Student: The target is thymidylate kinase from Actinomycetes, with this sequence: MRGCVLTGVWGAGKTSIYQRLAAQLIAQGCQSLITLPQAATLTTHTYAPGTPAKHAATIHSWLNNLTEFLEDLDHRFTSSSLPHHRFAGAWTPTCLLEGLGFDVPVYRLPLPRQSLIGIEHRLAAIRLRLVMLRVPTQQIFVRCIESTRVHRGPKWAAYVDSFGLNDAARTRYVEHAQDRLLRWAKTSPLPLHVLEVDTDDWDDHARALSDLITTPSQATRHQRHPTAPTPATDAHSPRASTGP

The starting binder is a nanobody: EVQLVESGGGLVQPGGSLRLSCAASRFLSYFPGLYWVRQAPGKGLEWVSEIKVSDGTTKYPDSVKGRFTISRDNAKNTLYLQMNSLRPEDTAVYYCAARPRLYNVTLDEEGFRYRGQGTLVTVSS

Backbone model:
């Protein structure tokens, strides 16, 4: 399959980009689109079944079940004749997933980094990418605190106000969350793409992601190439170049 | 379509100064990040400065910190590198580069794009 996990701190523009990206993929003829917005994952943030250990087990079980579903969907497509059809581009399962396990460093959920790596390997194996929206430091207050306070209603205003005793502390809280997210994202087996959201050109941001998702990816270069010789590989003159 | 053209290289004695210029075919605000990189003879590319367009934040590696200064002039669509207290080890071809808004962090293959042939800086007595 193709698609991405979209992550970022509060007010990074995930919803604005996600909605436009979905619309652009449909307009390009995508007929097999699976979308999982932030609202569908709220159980990772708000459900606390007694202890931190029970909360962690619930999140991990949910992530495993979702991953199994996506793997099964990918396997059904790849084992069929559809990948070789002239309409394969329209029929390729395409996933737009917001947050998932990358909500853990953002919301400080009770899961160790290491407990998520297996899930991320499985998502990488079905050709999903990681896209992190990055807010410039000087825009964090206006976009992540002030805009949320003004536009999201009283529950969200109370939530962002809980980040610190004053707006400088709240801004630092979001800065630290973004830094923490980037550090986690860099350790992922998912191919990491950063989108610098330094402007409100949401249609242009979504187009860049649409082009990324619909462009065939190469195998990752961080994995070792097979070094064992085979007689069939000697049929061609090797090139000196290591790039595509 | 996007072009970056370097100039201002030349021969300079140790302890001397040079200012490199990079002319852009687009407004400098079109790029979220602007860079100077260098390649010494027989070496790989080395990052030597960064300026973030959104906040003007600058960064330097320890090898050039305090001697090199990146700046820009938006009215002229020009990026600058002021190089002071030059040393023989600063001898290299210098390139300006721009990072696209969307880039692959792991492969870094889009993060050091540059246009043109670069400009040669030679530091020798």
């Amino acid at each position: 399959m193709r698609g991405c996990v979209l992550t970022g701190v509060w007010g990074a523009g995930k919803t604005s980009i996600y909605q436009r990206l979905a619309a652009q993929l449909i307009a390009q003829g995508c007929q097999s689109l699976i979308t999982l917005p932030q609202a569908a994952t709220l159980t990772t943030h708000t459900y606390a079944p007694g202890t931190p250990a029970k909360h962690a087990a619930t999140i991990h079980s949910w992530l495993n079940n979702l991953t199994e579903f996506l793997e099964d969907l990918d396997h059904r497509f790849t084992s069929s004749s559809l990948p070789h059809h002239r309409f394969a581009g329209a029929w390729t399962p395409t996933c737009l997933l917001e947050g998932l396990g990358f909500d853990v460093p953002v919301y400080r959920l009770p899961l160790p980094r290491q407990s998520l790596i297996g899930i991320e390997h499985r998502l990488a194996a079905i050709r999903l990418r990681l896209v992190m929206l990055r807010v410039p430091t000087q825009q964090i207050f206006v976009r992540c605190i002030e805009s949320t306070r003004v536009h999201r209603g009283p529950k969200w205003a109370a939530y962002v106000d809980s980040f610190g005793l004053n707006d400088a502390a709240r801004t630092r809280y979001v800065e630290h969350a973004q830094d923490r997210l980037l550090r986690w994202a860099k350790t992922s087996p998912l191919p990491l793409h950063v989108l610098e959201v330094d402007t409100d050109d949401w249609d242009d941001h979504a187009r860049a992601l649409s082009d990324l998702i619909t462009t065939p990816s190469q195998a990752t270069r961080h994995q070792r190439h097979p070094t064992a010789p085979t007689p069939a590989t000697d049929a061609h003159s090797p090139r000196a170049s290591t790039g595509p | 379509e996007v072009q970056l053209v370097e100039s201002g290289g030349g021969l300079v004695q140790p302890g001397g100064s040079l200012r490199l210029s990079c002319a852009a075919s687009r407004f400098l605000s079109y790029f979220p990040g602007l860079y100077w990189v260098r390649q010494a003879p027989g070496k790989g590319l080395e990052w030597v400065s960064e300026i973030k367009v959104s906040d003007g934040t600058t960064k330097y590696p320890d090898s050039v910190k305090g001697r090199f200064t990146i700046s820009r002039d938006n009215a002229k669509n020009t990026l600058y590198l002021q190089m002071n207290s030059l040393r023989p080890e600063d001898t290299a071809v210098y390139y300006c580069a721009a990072r696209p808004r969307l880039y692959n962090v792991t492969l870094d293959e889009e993060g050091f794009r540059y246009r043109g042939q670069g400009t040669l800086v030679t530091v020798s007595s």

How does it sit on the target?

Tutor: The predictions don't settle on a reliable placement for it. Every structure and outcome here is computed, so a change in binding is something predicted and has not been measured. Residues are numbered sequentially along each chain, without an antibody numbering scheme. Each candidate is compared with the baseline, the best design so far.

Student: The first candidate changes Y to I at position 103, in the binder's CDR3 loop. What happens?

Tutor: Predicted binding is weaker, so the starting design remains the baseline. Isoleucine keeps the position hydrophobic but gives up tyrosine's ring and hydroxyl. Neither design can be placed with confidence, so contacts can't explain the loss.

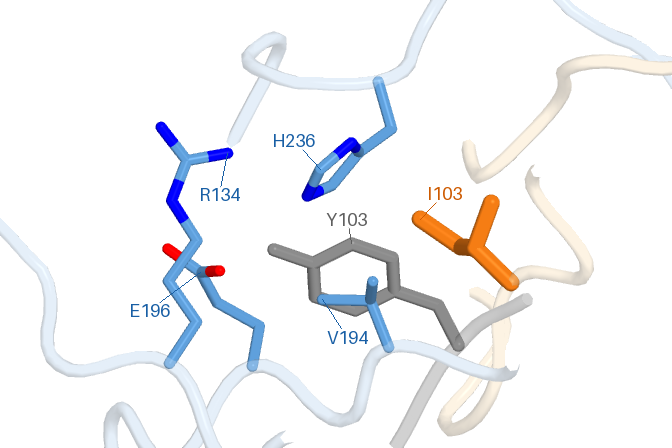
Y to I at position 103, with the old side chain in gray, the new one in orange, and target residues R134, V194, E196 and H236 in blue. Throughout, dashed lines are the polar contacts of just the one model drawn; the description keeps to bonds found in a majority of the models.

Student: What about Y to K at position 103?

Tutor: The modelled interface deteriorates, and the mutation is dropped. Lysine puts a flexible, positively charged chain where the flat ring was. Again there is no dependable placement from which to read a cause.

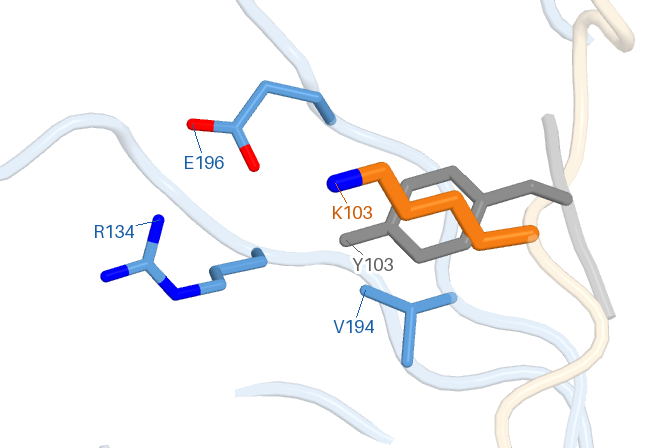
Y to K at position 103, shown with target residues R134, V194 and E196.

Student: And Y to R at position 103?

Tutor: That also gives weaker predicted binding, with the placement still uncertain. Arginine has a flat end and can donate hydrogen bonds, yet it doesn't stand in for tyrosine. I would infer that neither hydrophobicity alone nor a positive charge supplies what this position needs. Y103 stays.

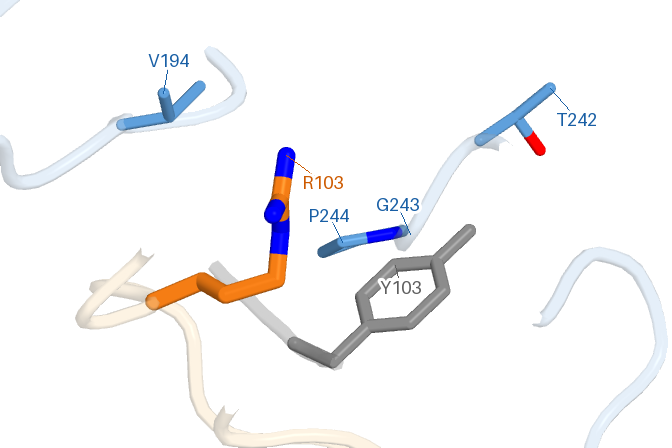
Y to R at position 103, with the old binder laid onto the new pose and target residues V194, T242, G243 and P244 drawn.

Student: In CDR2, how does S to T at position 54 fare?

Tutor: Predicted binding is about the same, so the baseline keeps serine. Threonine retains the hydroxyl and adds a methyl group. This candidate can be placed on the target, with T54 resting against the target's D198, but that contact brings no clear advantage.

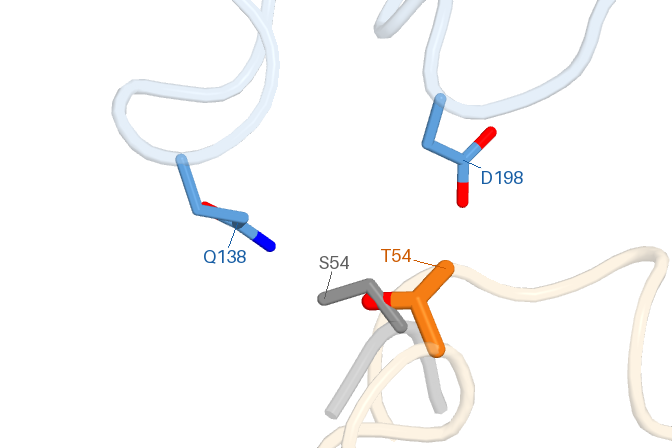
S to T at position 54, with the old binder laid onto the new pose alongside target residues Q138 and D198.

Student: What does P to L at position 32, in CDR1, do?

Tutor: The modelled interface improves greatly, and this candidate becomes the baseline. The proline version has no reliable placement, whereas L32 lies against the target's E196 and D198, where a strand gives way to a loop. Proline restricts the backbone and lacks an amide hydrogen. Leucine lifts those constraints and can cover the carbon portions of the acidic side chains. Either a better loop shape or the added packing could account for the gain.

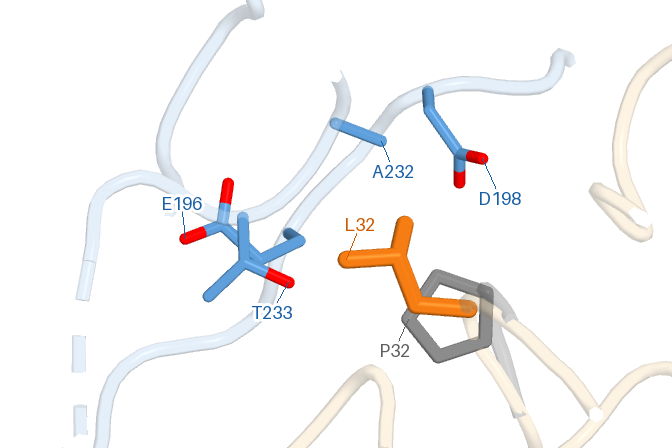
P to L at position 32, with the old binder laid onto the new pose and target residues E196, D198, A232 and T233 shown.

Student: With L32 in place, what comes of R to V at position 113, in CDR3?

Tutor: Predicted binding is stronger, and V113 joins L32 in the baseline. R113 only grazes the target's H222 to H225 stretch and H236, and valine likewise just brushes H225 and P226. However, the binder shifts, and its framework residue R115 gains a hydrogen bond to the target's H225. The benefit may therefore be indirect: removing a long, positive side chain beside the target's R224 and nearby histidines could let neighbouring residues settle better.

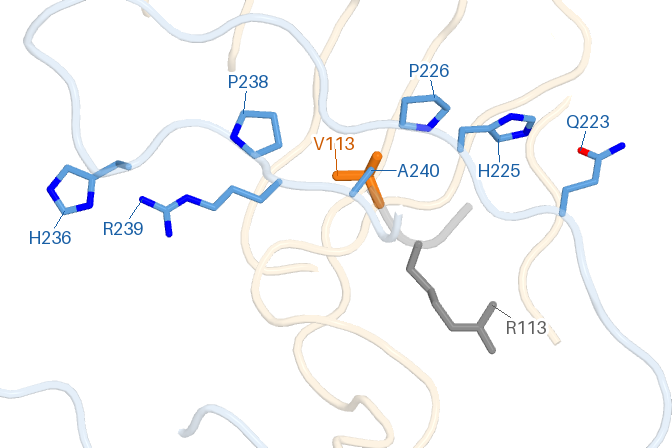
R to V at position 113, with target residues including Q223, H225, P226 and H236.

Student: Nearby in CDR3, how about G to Y at position 111?

Tutor: The modelled interface deteriorates, so glycine is kept. G111 has no consistent target contact in the baseline, while tyrosine reaches the target's P238. But the binder moves, and its F112 trades the target's R224 for H225. The binder's W47 also loses its contact with P229, and its D108 loses a salt bridge to R224. Making room for the ring seems to cost more than the new contacts return.

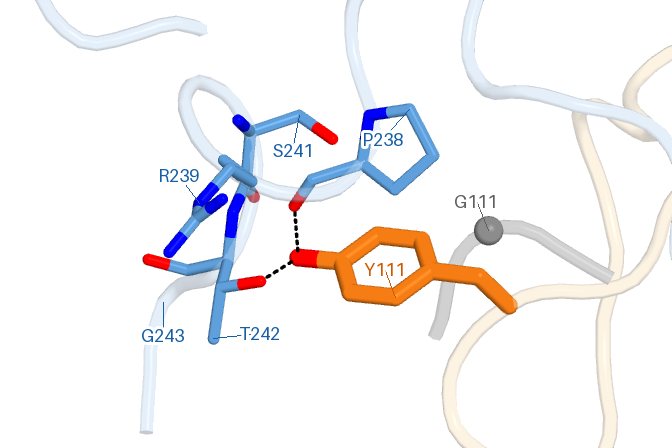
G to Y at position 111, shown with target residues P238, R239, S241, T242 and G243.

Student: What is the effect of R to L at position 101, also in CDR3?

Tutor: Predicted binding is far weaker, and the baseline stands. R101 lies against the target's L195, E196 and H205, forms a backbone hydrogen bond with the backbone of E196, and makes a salt bridge to D198. With leucine, the binder can no longer be placed reliably. Leucine could in principle make the same backbone bond, so the likely loss is arginine's reach and positive charge at this acidic patch.

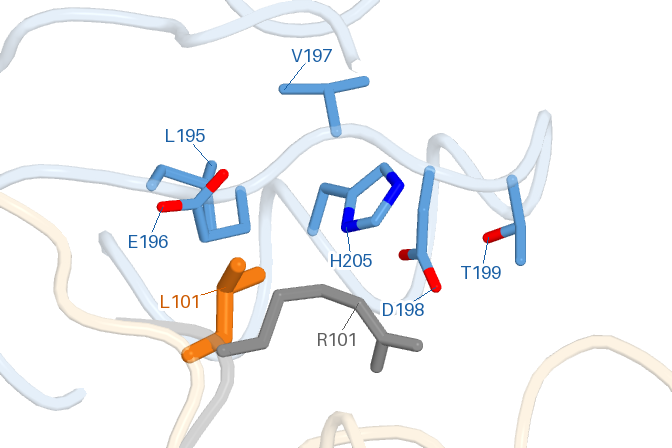
R to L at position 101, with the candidate laid onto the baseline's pose among target residues L195, E196, D198 and H205.

Student: Back in CDR1, what about F to D at position 27?

Tutor: The modelled interface is neither clearly better nor worse, so F27 remains. The ring leans on R207 in a target helix, and aspartate forms a salt bridge with that same arginine. Elsewhere, the binder's D108 gains packing against the target's R224, while the binder's S29 loses its hydrogen bond to D204. These changes appear to cancel. An exposed salt bridge competes with water, so it need not beat a ring lying along an arginine.

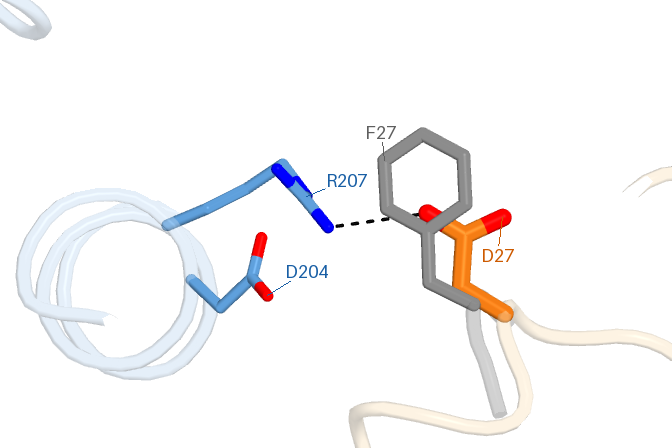
F to D at position 27, beside target residues D204 and R207.

Student: How does this baseline respond to Y to P at position 103?

Tutor: The modelled interface deteriorates sharply, and tyrosine is retained. In this baseline, Y103 makes a backbone-to-backbone hydrogen bond with V194 on a target strand. It also lies over V194 and E196 and hydrogen-bonds to E196. The proline candidate has no trustworthy placement. Proline removes the ring and hydroxyl, and its backbone is poorly suited to pairing with a strand. Since isoleucine, lysine and arginine also fall short in the starting design, the side chain probably matters as well as the backbone.

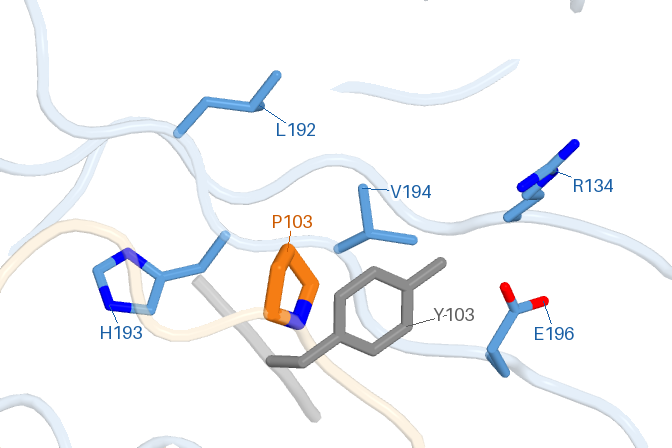
Y to P at position 103, with the candidate laid onto the baseline's pose and target residues R134, L192, H193, V194 and E196 drawn.

Student: And S to L at position 54?

Tutor: Weaker binding is predicted, so serine stays. S54 sits at the fringe of the target's D198 and T199. Leucine presses against T199, and the binder shifts. Given that threonine is tolerated in the starting design, this polar edge may suit a small hydroxyl-bearing residue better than a bulky hydrophobic one.

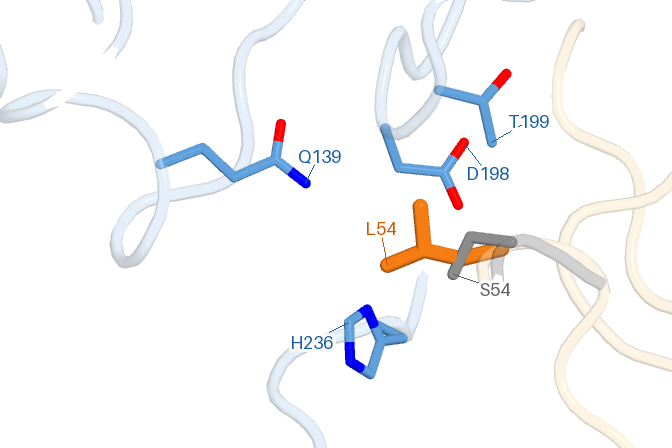
S to L at position 54, with target residues Q139, D198, T199 and H236.

Student: In CDR3, what follows from D to S at position 108?

Tutor: Predicted binding is essentially unchanged, and the mutation isn't carried forward. Aspartate's salt bridge to the target's R224 gives way to a glancing contact. The binder shifts, and its T106 gains a hydrogen bond to the backbone of the target's L192, which may offset any loss.

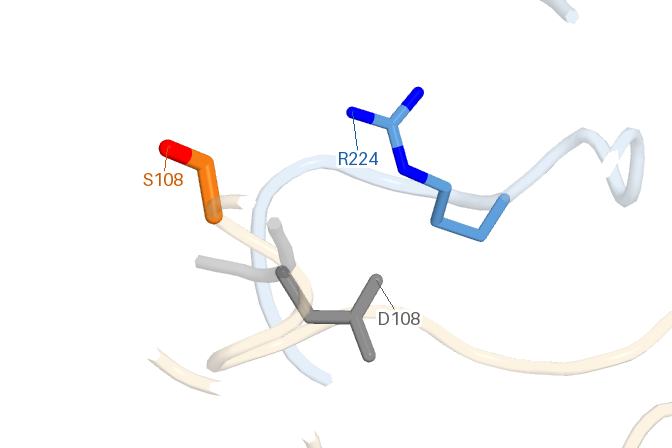
D to S at position 108, shown with the target's R224.

Student: What about D to Y at position 108?

Tutor: The modelled interface holds about level, leaving the baseline as it is. The binder shifts, the salt bridge disappears, and tyrosine finds no lasting partner on the target. That suggests the bridge to R224 contributes little overall.

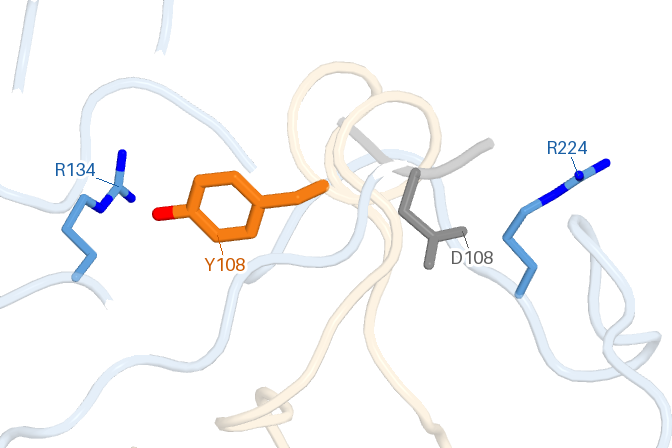
D to Y at position 108, with target residues R134 and R224.

Student: And D to G at position 108?

Tutor: This makes predicted binding stronger, and the candidate becomes the baseline. Glycine also gives up the salt bridge and has no stable target contact of its own. The gains are nearby: the binder's N104 hydrogen-bonds to the target's H193, and the binder's T106 gains hydrogen bonding to the backbone of L192, including through its own backbone. Serine and tyrosine remove the charge too, without a gain, so that alone isn't the explanation. Glycine's flexibility plausibly lets CDR3 fit more closely along the target strand.

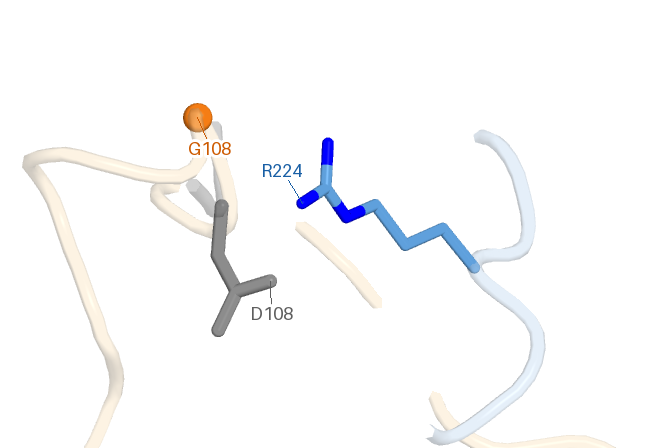
D to G at position 108, drawn with the target's R224.

Student: Which design is best overall?

Tutor: The one combining P to L at position 32, R to V at position 113 and D to G at position 108. Its predicted binding is far stronger than the starting design's, and its interface is modelled with confidence. Its sequence is: EVQLVESGGGLVQPGGSLRLSCAASRFLSYFLGLYWVRQAPGKGLEWVSEIKVSDGTTKYPDSVKGRFTISRDNAKNTLYLQMNSLRPEDTAVYYCAARPRLYNVTLGEEGFVYRGQGTLVTVSS

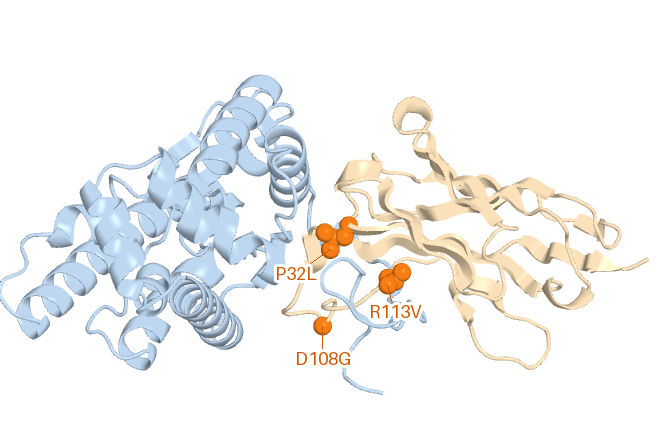
The whole final complex, with the target in pale blue, the binder in pale orange, and mutated residues L32, G108 and V113 marked as orange spheres.

Student: So what does this target want from a binder?

Tutor: The predictions favor a CDR3 that runs along the target strand from L192 to E196, pairing backbones through the binder's R101, Y103, V105 and T106. The clearest side-chain preferences are a long, positive arginine at 101, reaching the target's D198, and tyrosine at 103. In CDR1, leucine at 32 is much preferred to proline, while 27 accepts either phenylalanine or aspartate opposite the target's R207. Glycine at 108 and valine at 113 seem to help by letting other residues make contact.

Other contacts appear in the final model but are untested by mutation. The binder's L102 meets a hydrophobic patch formed by L195, A208, L209 and L212, and its E110 forms salt bridges with R134 and K186. Its framework residues L45 and W47 lie against the target loop around P229.

The predictions argue against replacing R101 or Y103, and against bulky residues such as leucine at 54 or tyrosine at 111, where a new contact comes with a shifted binder and a poorer modelled interface.